Client: The target is a DUF6894 family protein from an unclassified Microvirga, possibly just one domain of it: MLYFFHVQLKEDVVCDTSGVELPDIESARSIALQSARELVAEAVRLGRDTDFEAILVADVHGSPIIHVAAGDVVPNSLRHQTRSPALL

The starting nanobody, numbered sequentially along its chain, is: EVKLVESGGGLVQPGGSLRLSCAASGSISLLRGIGWYRQTPGKQRDLVADIIFGEITNYGDSVKGRFTISRDNTKNTVYLQMNSLKPEDTAVYYCYGKTYYNPEYWGQGTQVTVSS

Structure prediction before any mutation:
Amino acid sequence: MLYFFHVQLKEDVVCDTSGVELPDIESARSIALQSARELVAEAVRLGRDTDFEAILVADVHGSPIIHVAAGDVVPNSLRHQTRSPALL
Amino acid sequence: EVKLVESGGGLVQPGGSLRLSCAASGSISLLRGIGWYRQTPGKQRDLVADIIFGEITNYGDSVKGRFTISRDNTKNTVYLQMNSLKPEDTAVYYCYGKTYYNPEYWGQGTQVTVSS
Repeated sequence: MLYFFHVQLKEDVVCDTSGVELPDIESARSIALQSARELVAEAVRLGRDTDFEAILVADVHGSPIIHVAAGDVVPNSLRHQTRSPALL
Repeated sequence: EVKLVESGGGLVQPGGSLRLSCAASGSISLLRGIGWYRQTPGKQRDLVADIIFGEITNYGDSVKGRFTISRDNTKNTVYLQMNSLKPEDTAVYYCYGKTYYNPEYWGQGTQVTVSS
């Protein structure tokens, strides 16, 4: 089946006009997760904030079927707020 | 900005082999797709091969089974191994990359000539 991988930014959406032929929705989910991880990991590596908000997967009808937020790919233990610096 | 630099083009006899390289000036993990197009005089650029989402390979019909695309993320480099070359493969080969954020990048091209 054909799936479209859009990139949601703070003030824009980068639309996928070509799509990708994949065997099933779980393959599309795996790609969306990996794509979000790569974009978040690059922001972390550079020490920068990012405009990236989510990967949006749509079917051939334009119906949204998967949403992977940037926060969804950050492990839960890394998302909780630390009190004053625990080190340094 | 991504900068793409091709190498490995040249003259080869029919049935020979060449390997093209495309070095990127940034992490290729930020490229939604990277690969190769070729252009013969008087024709549009045609897809030769690409890697999308870091894992999915696509090939033009005329090169399937003869060409292999691969990548080395540690060198930010994509390779095109071209085997069983034919005169019809004569073209300028362009490295092409597209980011998740939409800009498209093209190399300057490398000439491949298959002639006896």

Consultant: All structures and changes in binding here are computed, and none is confirmed by measurement.

Client: What does p.Ser29His/p.Tyr101Leu do to the nanobody?

Consultant: Predicted affinity is essentially unchanged, so the starting design remains the baseline. In CDR1, Ser29 hydrogen-bonds to target Glu38, whereas histidine lies against target Arg45. In CDR3, Tyr101 covers target Val7, Leu9 and Leu39, but leucine reaches only Leu39. Binder Tyr100 also loses its hydrogen bond to target Ser35. The contacts don't explain why these losses cost so little.

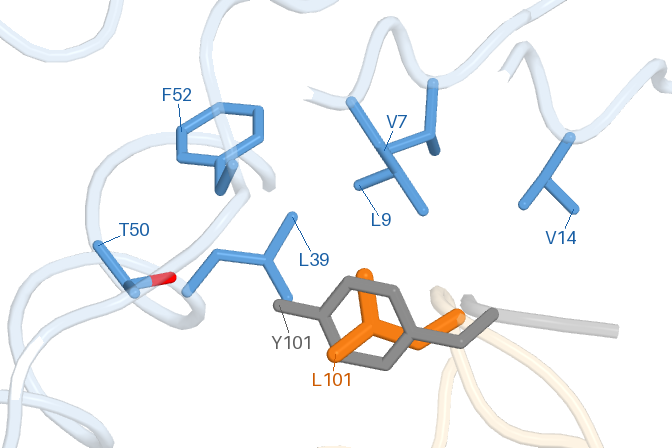
Close-up of p.Tyr101Leu with target Val7, Leu9 and Leu39, showing the old side chain in gray, the new one in orange and target residues in blue. The close-ups each come from a single predicted structure, whose polar contacts are dashed; the description keeps to bonds found in a majority of the models.

Client: And p.Phe53Asp, in CDR2?

Consultant: The mutant is a far poorer predicted binder, with no reliable bound structure. Phe53 sits on a hydrophobic patch formed by target Phe5 and Val20, on strands, and Ile31, on a helix. Aspartate probably gives up that packing and puts a charge where it is hard to solvate.

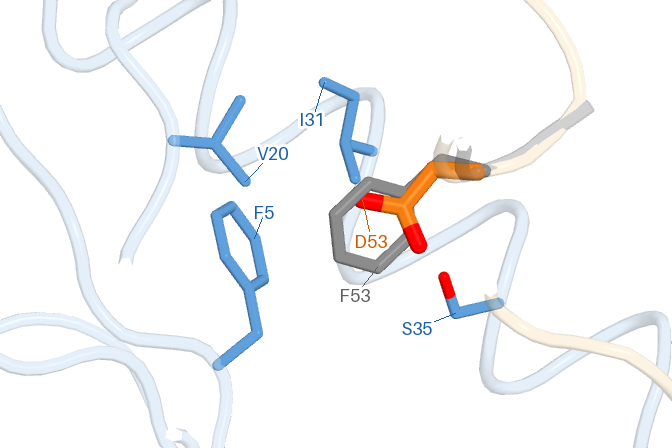
The p.Phe53Asp mutant laid onto the baseline pose, with target Phe5, Val20 and Ile31.

Client: How about p.Ser29Tyr/p.Arg32Asp?

Consultant: Predicted affinity decreases sharply, and the placement on the target becomes uncertain. Binder Arg32, in CDR1, forms a salt bridge with Asp16 in a target loop, so aspartate could turn attraction into repulsion. Tyrosine also replaces the serine that bonds to target Glu38, and the two effects can't be separated.

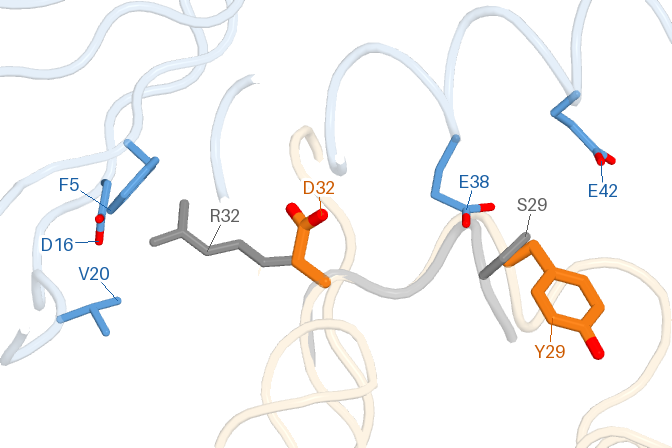
The p.Ser29Tyr/p.Arg32Asp mutant laid onto the baseline pose, with target Asp16, Glu38 and Glu42.

Client: What happens with p.Leu30Phe/p.Arg32Val?

Consultant: It is predicted to bind much more weakly, and no convincing complex emerges. Valine cannot form the salt bridge to target Asp16, while phenylalanine adds bulk where binder Leu30 rests on target Glu42. Either could be responsible.

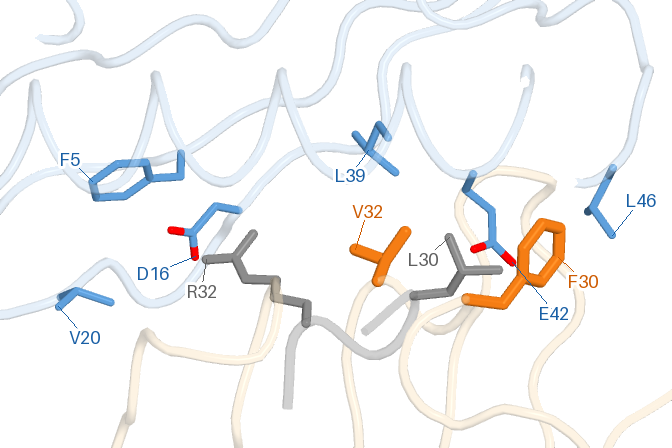
Close-up of p.Leu30Phe/p.Arg32Val with target Asp16, Leu39 and Glu42.

Client: And p.Arg32Phe/p.Asn102Ile?

Consultant: This pair is expected to reduce affinity greatly, leaving the binding mode unresolved. Phenylalanine offers target Asp16 no positive charge. Isoleucine might seem suited to target Val14, which binder Asn102 touches, but any benefit is hidden in this combination.

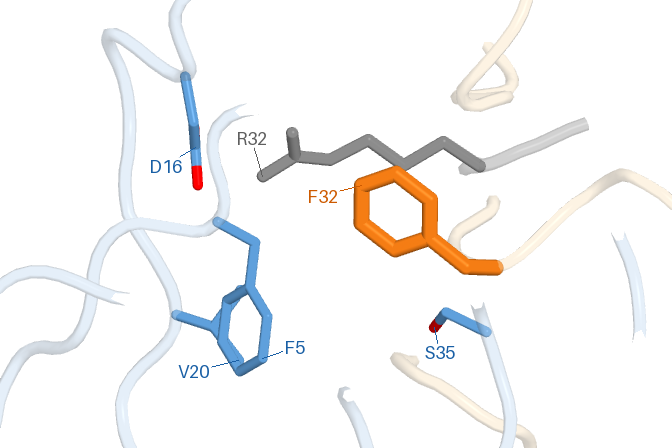
Close-up of p.Arg32Phe with target Phe5, Asp16 and Val20.

Client: What about p.Ser27Asp/p.Tyr101Trp?

Consultant: It scores far below the baseline and lacks a dependable docked structure. Ser27, in CDR1, only grazes target Glu42, and aspartate would bring a like charge toward it. Tryptophan may also be too large for the space binder Tyr101 fills over target Val7, Leu9 and Leu39.

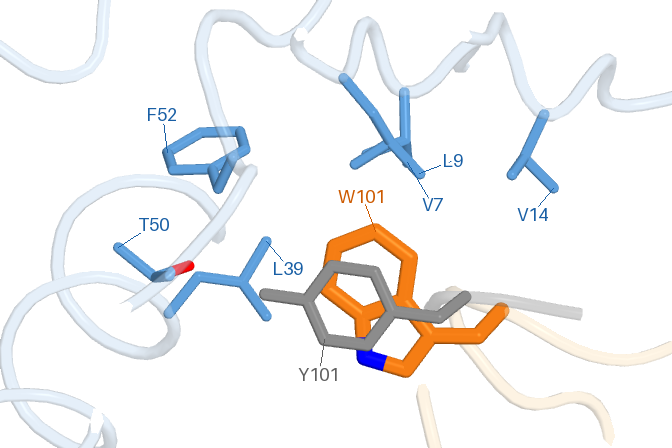
Close-up of p.Tyr101Trp with target Val7, Leu9 and Leu39.

Client: How does p.Ser27Arg/p.Arg32Met fare?

Consultant: Predicted affinity falls steeply. The new Arg27 lies against target Arg45, putting two positive charges together, and Met32 makes no lasting contact in place of the bridge to target Asp16. Every mutant so far that replaces binder Arg32 does badly, though each carries a second substitution.

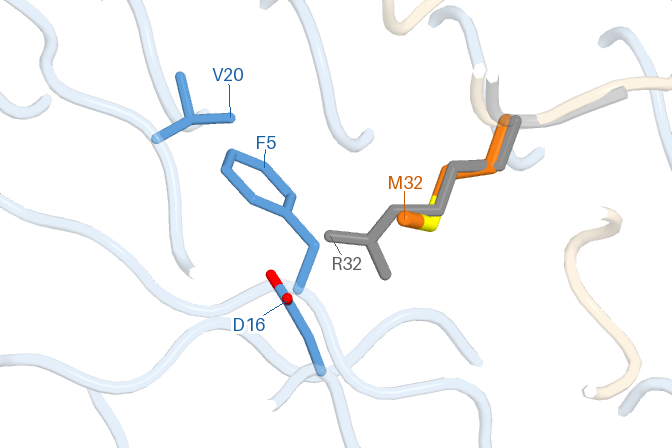
Close-up of p.Arg32Met with target Phe5, Asp16 and Val20.

Client: And p.Ser27Gln alone?

Consultant: It is a better predicted binder and becomes the baseline. Where serine hardly reaches target Glu42, glutamine hydrogen-bonds to it. A longer, neutral amide plausibly suits this helix face, which presents both Glu42 and Arg45, because it can bond without repelling either.

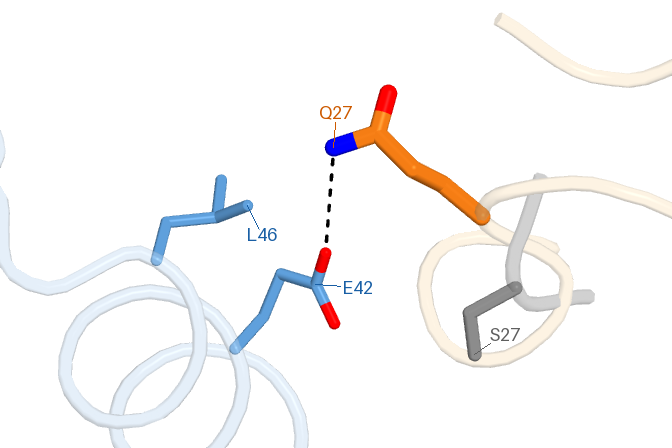
Close-up of p.Ser27Gln with target Glu42 and Leu46.

Client: With Gln27 in place, what does p.Ile56Pro do?

Consultant: Predicted affinity drops a long way, and the complex can't be modelled with confidence. Ile56, in CDR2, only brushes target Val20, Leu22 and Ile31, so lost contact seems too small an explanation. Proline restricts the backbone and removes its amide hydrogen, which may distort the loop carrying binder Phe53.

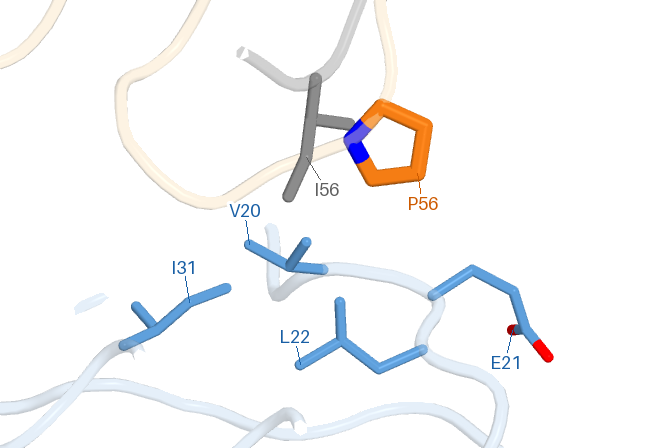
The p.Ile56Pro mutant laid onto the baseline pose, with target Val20, Leu22 and Ile31.

Client: What about p.Gln27Leu?

Consultant: That mutant is predicted to bind more weakly. Leucine cannot keep the hydrogen bond to target Glu42 and only skims target Arg45. Binder Ser29, which bonds to Glu42 in this baseline, loses that bond too. Binder Arg32 gains one to the backbone of target Phe5, apparently without compensating. This suggests that position 27 needs polarity as well as reach.

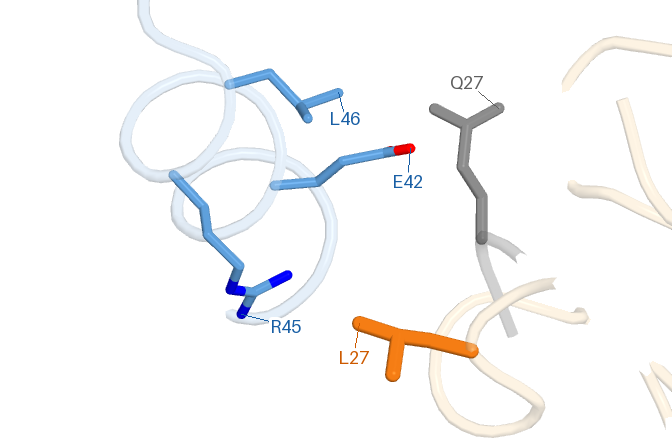
Close-up of p.Gln27Leu with target Glu42 and Arg45.

Client: And p.Phe53Trp?

Consultant: It scores below the baseline. Tryptophan keeps the contacts with target Phe5, Val20 and Ile31 and adds Ser35, while binder Tyr100 gains contact with target Glu38. However, the bridge from binder Arg32 to target Asp16 disappears, as does the Tyr100 hydrogen bond to target Ser35. The larger ring seems to unsettle its neighbors.

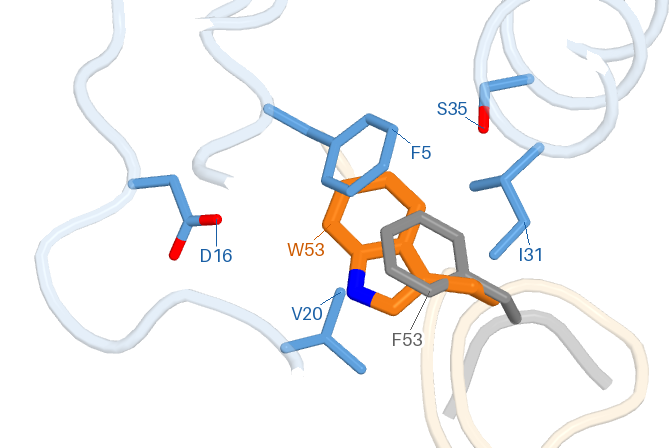
Close-up of p.Phe53Trp with target Phe5, Asp16, Val20, Ile31 and Ser35.

Client: What comes of p.Ser29Asn/p.Gly54Phe?

Consultant: Predicted affinity increases, and both substitutions join the baseline. Gly54, in CDR2, has no stable contact, whereas phenylalanine lies across Gln34, Ser35 and Glu38 of the target helix. Asn29 trades serine's hydrogen bond to target Glu42 for packing on Glu38. Binder Leu30 now touches Glu38 too, and Gln27 bonds to target Arg45. The ring's added coverage is a plausible cause, but the gain belongs to the pair.

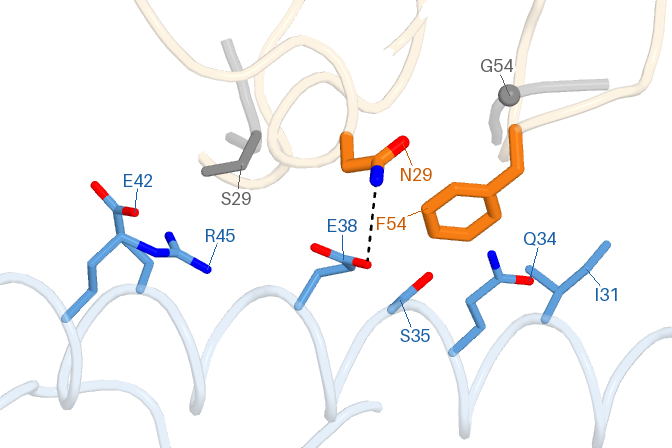
Close-up of p.Ser29Asn/p.Gly54Phe with target Gln34, Ser35, Glu38, Glu42 and Arg45.

Client: How about p.Gln27Glu/p.Phe53Val on that baseline?

Consultant: It is a much poorer predicted binder, with no trustworthy pose. Glutamate could pair with target Arg45, glutamine's current partner, but might be repelled by target Glu42. Valine is hydrophobic, yet probably too short to span target Phe5, Val20 and Ile31. Neither substitution can be blamed alone.

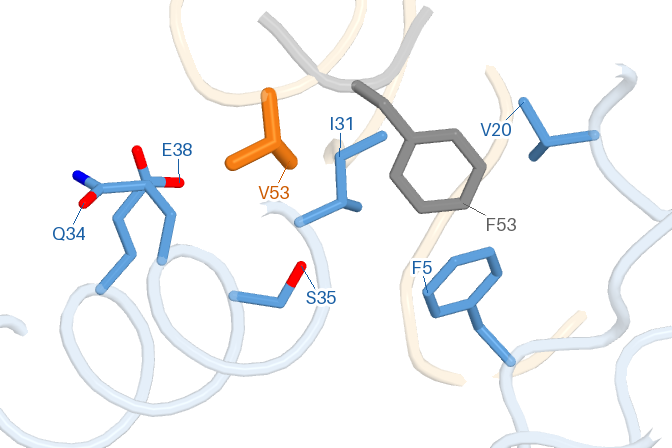
Close-up of p.Phe53Val with target Phe5, Val20 and Ile31.

Client: And p.Tyr100Ile, in CDR3?

Consultant: It is expected to reduce affinity severely, and the nanobody finds no well-defined position. Tyr100 lies against target Val7, Ser35 and Leu39 and hydrogen-bonds to Ser35. Isoleucine has neither the flat ring nor the hydroxyl, so it likely fits poorly between strand and helix.

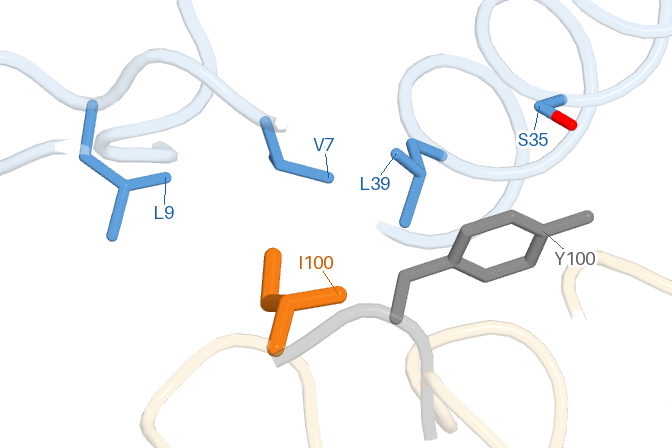
Close-up of p.Tyr100Ile with target Val7, Ser35 and Leu39.

Client: What does p.Phe54Tyr/p.Tyr100Phe give?

Consultant: It is predicted to bind more weakly. Both rings keep their packing partners, but Phe100 cannot hydrogen-bond to target Ser35, and the hydroxyl on Tyr54 finds no new bond. Binder Gln27 also lets go of target Arg45. The milder decline than with Ile100 suggests that the ring does much of the work there, though the hydroxyl's share isn't isolated.

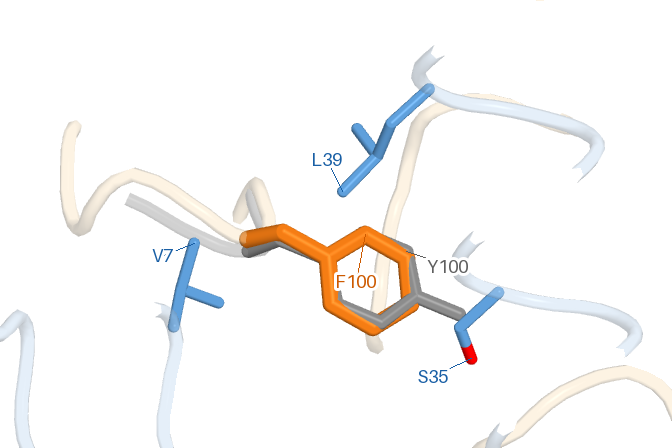
Close-up of p.Tyr100Phe with target Val7, Ser35 and Leu39.

Client: And p.Pro103Asp?

Consultant: This is expected to enhance affinity, and it is carried into the baseline. The contacts don't explain why: neither residue at this CDR3 position touches the target consistently, and binder Arg32 loses its salt bridge to target Asp16. Removing proline might let the loop settle differently, but that is conjecture.

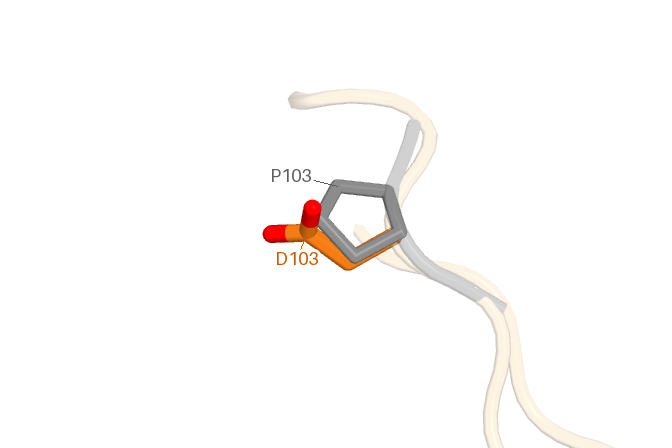
Close-up of p.Pro103Asp, with no target residue near enough to be drawn.

Client: What about p.Phe54Leu?

Consultant: Predicted affinity decreases. Leucine keeps contact with target Gln34 but loses Ser35 and Glu38. Since this is a single substitution, it supports the idea that a broad ring covers this helix surface better than a branched side chain.

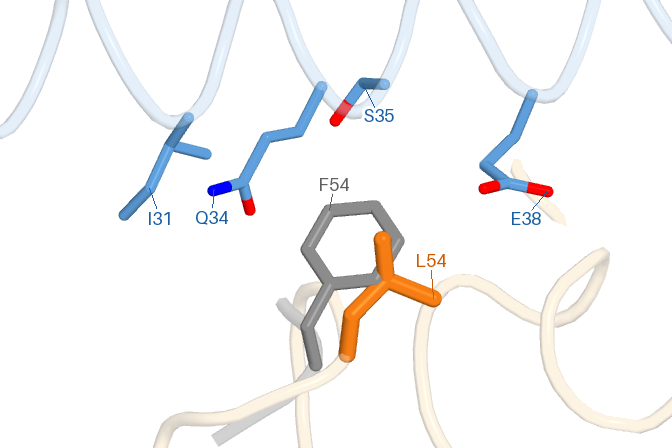
Close-up of p.Phe54Leu with target Gln34, Ser35 and Glu38.

Client: Which design is best overall?

Consultant: The one carrying p.Ser27Gln/p.Ser29Asn/p.Gly54Phe/p.Pro103Asp, which is a far better predicted binder than the start and has a confidently modelled interface. Its sequence is: EVKLVESGGGLVQPGGSLRLSCAASGQINLLRGIGWYRQTPGKQRDLVADIIFFEITNYGDSVKGRFTISRDNTKNTVYLQMNSLKPEDTAVYYCYGKTYYNDEYWGQGTQVTVSS

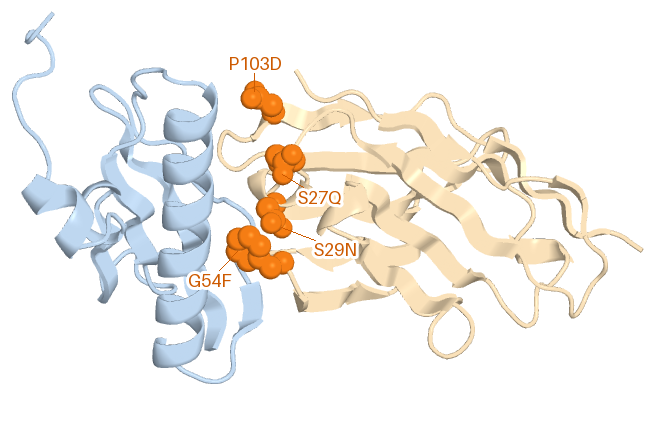
The whole final complex, with the target in pale blue, the binder in pale orange and side chains that differ from the start as orange spheres.

Client: So what does this target want from a binder?

Consultant: The predictions favor aromatic side chains spread over its strands and helix. Phe53 covers target Phe5, Val20 and Ile31, with binder Ile52 alongside on Val20. Phe54 lies on target Gln34, Ser35 and Glu38, and Tyr100 bonds to Ser35 while packing on target Leu39. Tyr101 covers target Val7, Leu9 and Leu39, although leucine is tolerated there alongside His29.

Around that core, binder Asn29 and Leu30 rest on target Glu38, Leu30 also meets target Glu42, and binder Asn102 touches target Val14 and bonds to the backbone of Cys15. The predictions prefer a neutral, polar glutamine at binder position 27 and aspartate over proline at 103, though neither holds a steady contact in the final model. Keeping Arg32 is prudent, even though its salt bridge is absent from the best design.

They disfavor aspartate or tryptophan at binder position 53, leucine at 27 or 54, isoleucine at 100 and proline at 56. Charges at 27 and valine at 53 also look risky, but that evidence comes only from paired substitutions.